Student: This site on bacterial ribosomal protein uL24 mixes lysines, a glutamate, exposed backbone and a few hydrophobic side chains. How can a nanobody satisfy them all at once?

The target sequence is: MQKKLHIKKGDTVVVIAGNSKGQKGRVLEVIRKTDRAIVEGVNMMKKHTKPNAEAPQGGIIEREAPVHISNLMLVDPKTGEATRVGKKLNDDGKLVRISKKTGEEIK

The starting nanobody is: QVQLQESGGGLVQPGGSLRLSCAASGFTSSITSMRWYRQAPGEEREFVAFIDFQLGITNYADSVKGRFTISRDNGKNTLYLQMNSLKPEDTAVYFCVAEDRGLRDSWGQGTQVTVSS

Tutor: We can compare variants, numbering residues sequentially along each chain rather than by an antibody scheme. All structures and binding effects here are computed, with no experimental test.

Student: The binder's Arg35, in CDR1, hydrogen-bonds to the backbone of target Thr79 and Gly80 and rests against Glu81, but lies near the like-charged Lys24. Does Arg35 to Ser make the binder less sticky?

Tutor: Yes, it is predicted to be less sticky, and no reliable pose emerges. Serine is probably too short to reach that backbone.

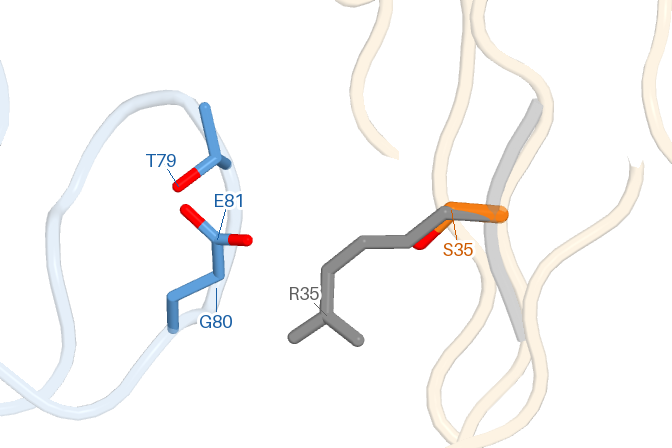
Arg35 to Ser, overlaid on the earlier pose by target Thr79, Gly80 and Glu81, with the old side chain gray, the new orange and target residues blue. Dashes in these pictures mark polar contacts in a single prediction; the discussion ignores those that don't recur across predictions.

Student: Ser33, also in CDR1, only grazes target Lys24. Is Ser33 to Ala neutral?

Tutor: No, it brings a large predicted benefit and becomes the current lead. Alanine also just grazes Lys24. Elsewhere, binder Leu103 gains contact with target Val14, while binder Asn59 loses its hydrogen bond to target Lys78. These shifts don't readily explain so large a gain.

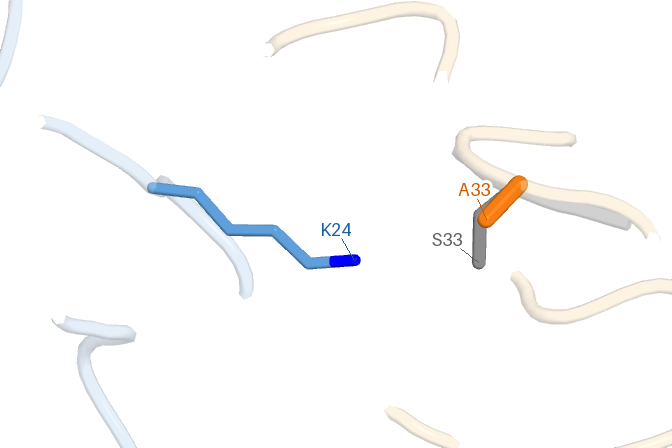
Ser33 to Ala beside target Lys24.

Student: Back to Arg35, on the target's Thr79–Glu81 loop. Arg35 to Lys: gain, loss or wash?

Tutor: A large predicted loss. Lysine hardly meets the loop, and binder Leu103 leaves target Gly22, though Asn59 regains its bond. Charge alone seems insufficient without arginine's branched hydrogen-bonding tip.

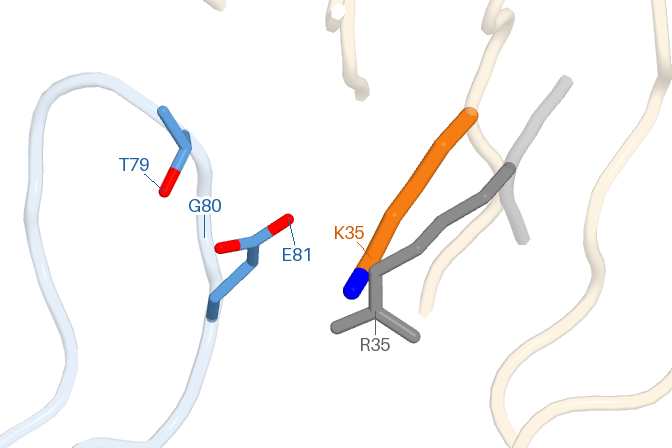
Arg35 to Lys beside target Thr79, Gly80 and Glu81.

Student: In CDR3, Arg101 brushes target Lys21, Gly22 and Gln23, while Leu103 lies against Val14, Ile16, Lys21 and Gly22. Do Arg35 to Leu, Arg101 to Glu and Leu103 to Val together weaken binding?

Tutor: Yes, sharply in the prediction, with no dependable pose. Losing Arg35's hydrogen bonds could suffice, but the effects cannot be separated.

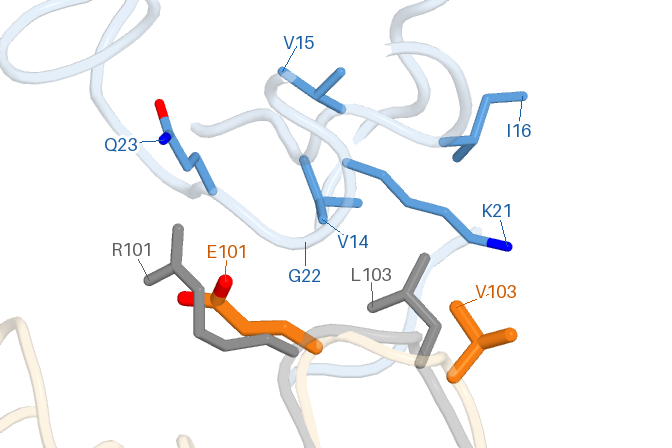
Leu103 to Val and Arg101 to Glu, overlaid on the earlier pose by target Val14, Ile16 and Lys21–Gln23.

Student: Phe50, in CDR2, presses on target Lys78, Thr79 and Gly80, and Gly102, like Arg101, skims target Lys21. Is combining Phe50 to Leu, Arg101 to Phe and Gly102 to Glu neutral?

Tutor: No, it is predicted to help, and all three join the current lead. Leu50 touches the loop only lightly, Phe101 sits against target Gly22 with a backbone-to-backbone hydrogen bond, and Glu102 forms a salt bridge with Lys21. Binder Asn59 also recovers its bond to Lys78. This variant alone cannot apportion the credit.

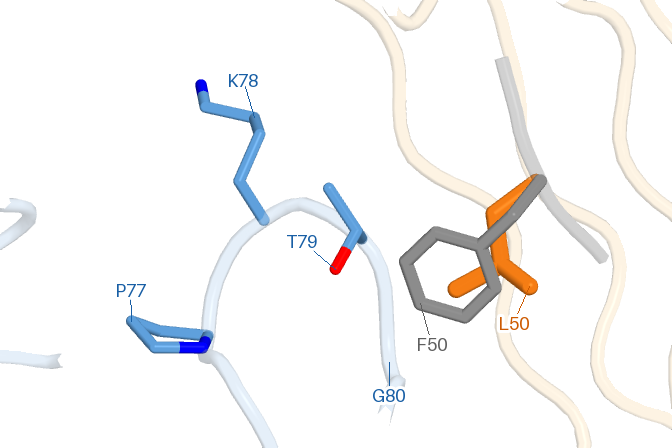
Phe50 to Leu beside target Pro77–Gly80.

Student: With Phe101 now on target Gly22, is Phe101 to Arg a gain, loss or wash?

Tutor: A predicted wash, so Phe101 stays. Arginine only brushes Lys21 and Gly22. Binder Glu102 and Leu103 lose their contacts with Lys21, and binder Gln54 its packing against target Lys24. Those losses cost surprisingly little, suggesting the ring is dispensable.

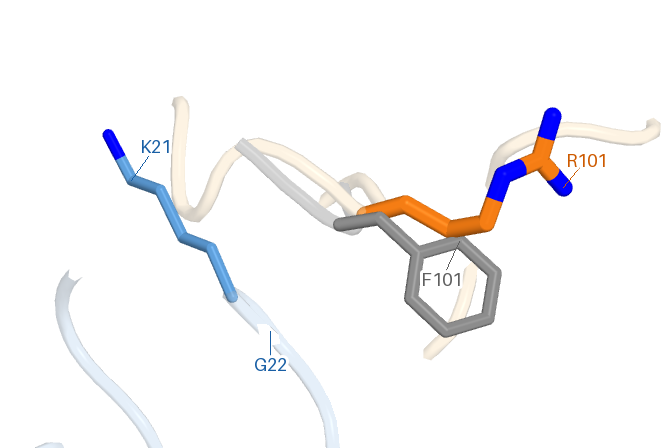
Phe101 to Arg beside target Lys21 and Gly22.

Student: Leu50 just skims target Lys78–Gly80. Does Leu50 to Phe make the binder less sticky?

Tutor: Yes, far less in the model. The ring makes fuller contact, but binder Asn59 loses its bond to the Lys78 backbone. The bulk may keep the loop from settling, and the result suggests leucine contributed to the earlier gain.

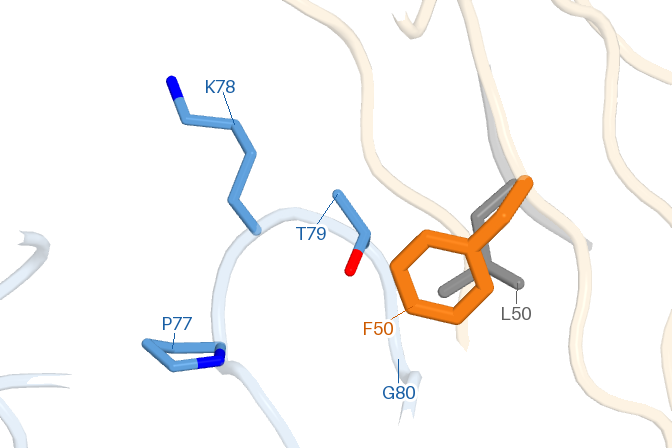
Leu50 to Phe beside target Pro77–Gly80.

Student: Gln54, in CDR2, hydrogen-bonds to the backbone of target Gly22 and Lys24 and nestles against Gln23 and Lys24. Is Gln54 to Glu neutral?

Tutor: No, it is predicted to be very detrimental, leaving no trustworthy pose. Glutamate has a similar shape but cannot donate hydrogen bonds, so it probably faces backbone carbonyls it cannot satisfy.

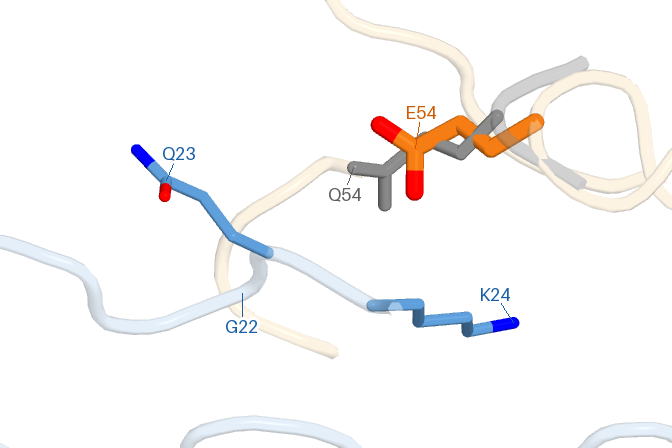
Gln54 to Glu beside target Gly22, Gln23 and Lys24.

Student: Leu103 in the current lead lies against target Ile16, Lys21 and Gly22. Leu103 to Phe: gain, loss or wash?

Tutor: A heavy computed loss, with the binder's placement uncertain. This patch may suit leucine's shape too closely to accept a rigid ring.

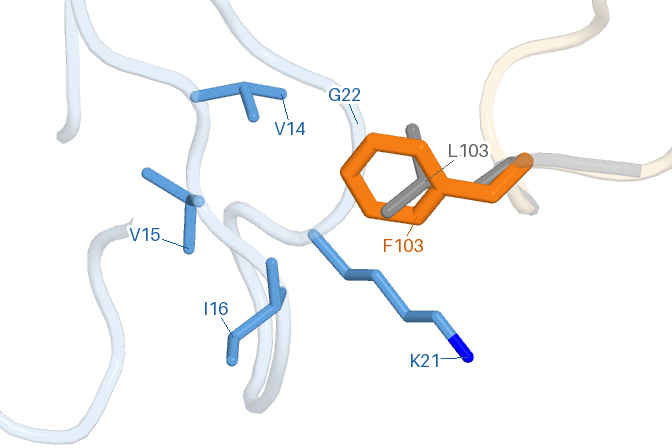
Leu103 to Phe beside target Val14–Ile16, Lys21 and Gly22.

Student: Arg35 still bonds to the backbone of target Thr79 and Gly80. Does Arg35 to Asn loosen the binder's grip?

Tutor: Yes, the predicted grip is far weaker, without a credible pose. Asparagine can donate hydrogen bonds but presumably lacks the reach. Arginine's length and tip both seem to matter.

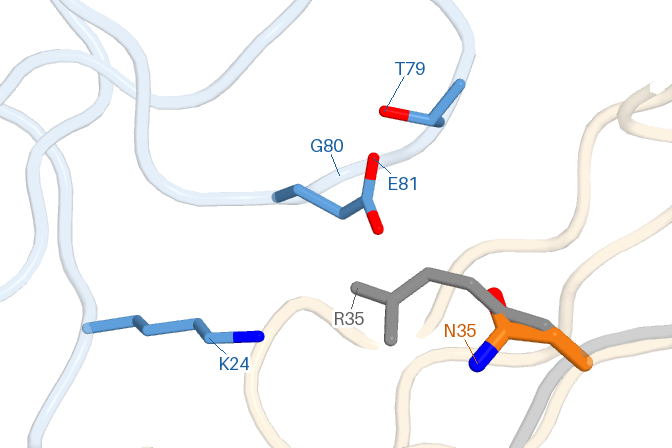
Arg35 to Asn, overlaid on the earlier pose by target Lys24 and Thr79–Glu81.

Student: Asn59, in CDR2, hydrogen-bonds to the backbone of target Pro77 and Lys78 and leans on Lys78. Is Asn59 to Pro neutral?

Tutor: No, predicted binding suffers badly and the pose is unresolved. Proline has no hydrogen-bond donor and may also distort the binder's strand.

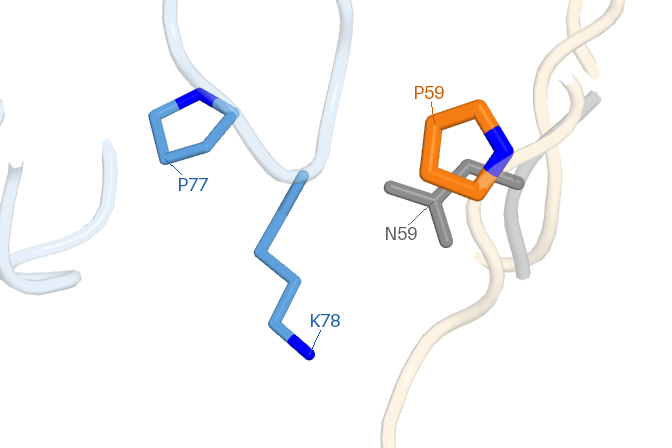
Asn59 to Pro beside target Pro77 and Lys78.

Student: Asp52, near Leu50 and Asn59 in CDR2, forms a salt bridge with target Lys24. Leu50 to Pro, Asp52 to Lys and Asn59 to Ser together: gain, loss or wash?

Tutor: A large predicted loss, with no reliable pose. Lysine would repel Lys24, proline could disrupt the strand and serine may fall short of the target's loop. Any could be responsible.

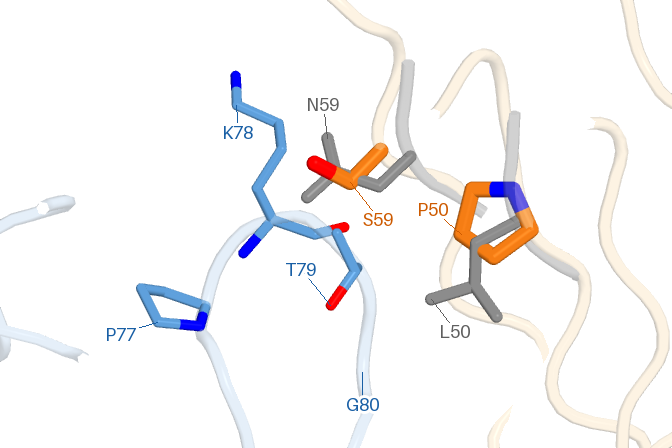
Asn59 to Ser and Leu50 to Pro, overlaid on the earlier pose by target Pro77–Gly80.

Student: Asp105, in CDR3, sits near target Glu81, another acid. Does Asp105 to Asn make the binder less sticky?

Tutor: No, it is predicted to be stickier and becomes the current lead. Asparagine scarcely touches Glu81, so the benefit likely comes from removing repulsion while keeping a similar shape.

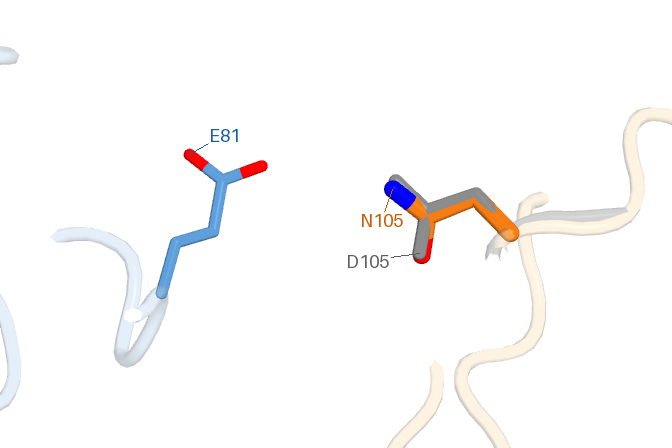
Asp105 to Asn beside target Glu81.

Student: Leu50 still only skims target Lys78–Gly80. With Asn105 in place, is Leu50 to Phe neutral?

Tutor: No, it is again predicted to hurt, though less severely. The ring presses on the loop, but Asn59 loses no bond this time, so that cannot be the whole explanation. More contact here need not mean a better fit.

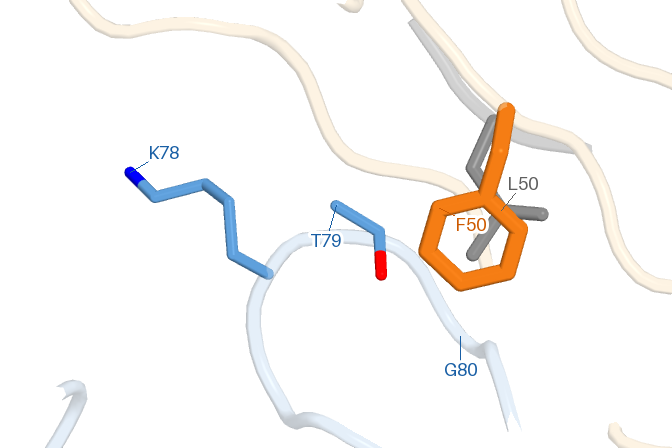
Leu50 to Phe beside target Lys78, Thr79 and Gly80.

Student: At that same light contact, is Leu50 to Gln a gain, loss or wash?

Tutor: A steep predicted loss, and no convincing pose. A polar amide may be poorly satisfied there, so the position appears to need hydrophobic character as well as modest size.

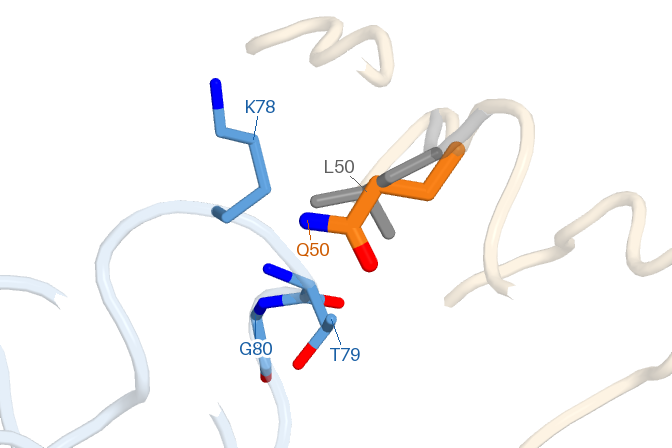
Leu50 to Gln, overlaid on the earlier pose by target Lys78, Thr79 and Gly80.

Student: In CDR3, Glu99 pairs with target Lys24, and Phe101 rests on Gly22. Do Leu50 to Arg, Glu99 to Tyr and Phe101 to Tyr together reduce stickiness?

Tutor: Yes, greatly by prediction, and the pose is uncertain. Placing a charge at position 50 and removing Glu99's salt bridge are both plausible causes, but neither is isolated.

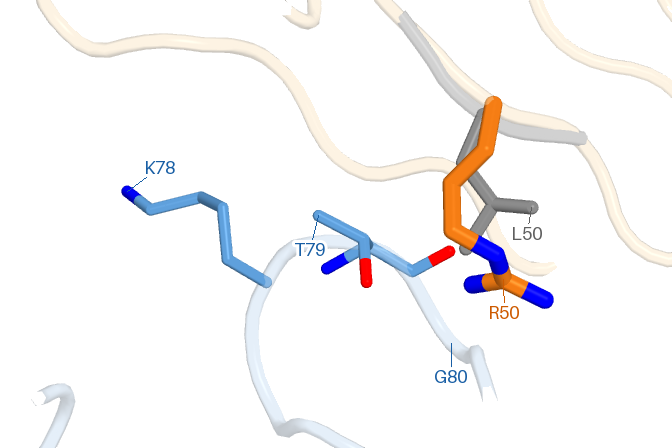
Leu50 to Arg, overlaid on the earlier pose by target Lys78, Thr79 and Gly80.

Student: Besides Glu99 on target Lys24, Glu102 pairs with Lys21, and Leu103 covers Val14, Ile16, Lys21 and Gly22. Is combining Glu99 to Asp, Glu102 to Tyr and Leu103 to Tyr neutral?

Tutor: No, the modeled harm is large, with no dependable pose. The ring at 103 is suspect, given phenylalanine's result, but shortening one acid and removing another could also contribute.

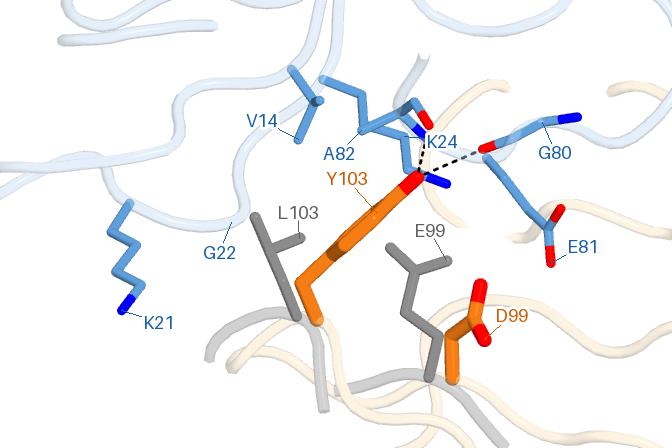
Leu103 to Tyr and Glu99 to Asp among target Val14, Lys21, Gly22, Lys24 and Gly80–Ala82.

Student: Take Glu102 alone, with its salt bridge to target Lys21. Glu102 to Trp: gain, loss or wash?

Tutor: A predicted loss. Tryptophan merely grazes Lys21, binder Phe101 loses its hold on Gly22, and binder Lys65 comes near the like-charged target Lys78. The Arg101 variant lost the same salt bridge with little effect, so tryptophan's bulk may share the blame.

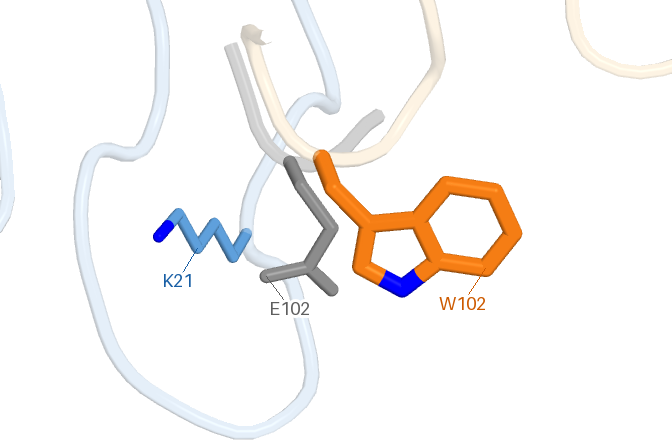
Glu102 to Trp beside target Lys21.

Student: Which design is best overall?

Tutor: The current lead, carrying Ser33 to Ala, Phe50 to Leu, Arg101 to Phe, Gly102 to Glu and Asp105 to Asn. It has a confidently modeled interface and is predicted to bind far better than the start.

Its sequence is: QVQLQESGGGLVQPGGSLRLSCAASGFTSSITAMRWYRQAPGEEREFVALIDFQLGITNYADSVKGRFTISRDNGKNTLYLQMNSLKPEDTAVYFCVAEDFELRNSWGQGTQVTVSS

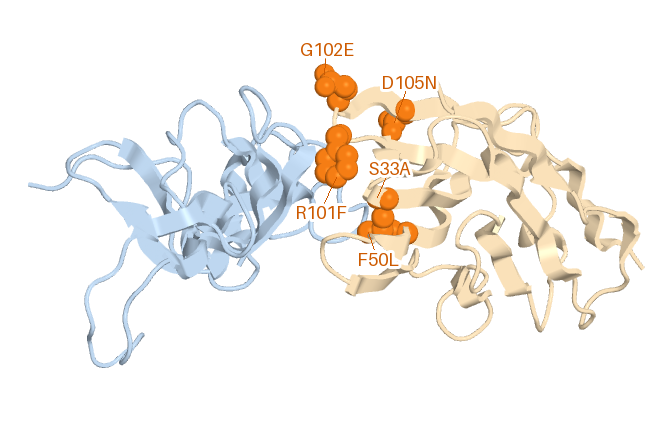
The final complex, with the target pale blue, the binder pale orange and side chains that differ from the start as orange spheres.

Student: So what does this target want from a binder?

Tutor: The predictions favor hydrogen-bonding side chains that reach its exposed backbone: Arg35 for target Thr79 and Gly80, Gln54 for Gly22 and Lys24, and Asn59 for Pro77 and Lys78. Acids meet its lysines, with Asp52 and Glu99 at Lys24, Glu102 at Lys21 and Asp62 at Lys78, though their individual worth is less certain. Binder Tyr37, Phe47 and Leu55 add contacts that no variant probes.

The predictions also favor leucine at binder positions 50 and 103, alanine at 33 and uncharged asparagine at 105, while 101 accepts phenylalanine or arginine. They argue against replacing Arg35, even with lysine, against acids at 54 or 105, against proline at 59, against polar side chains at 50, and against aromatic rings at 50, 102 or 103.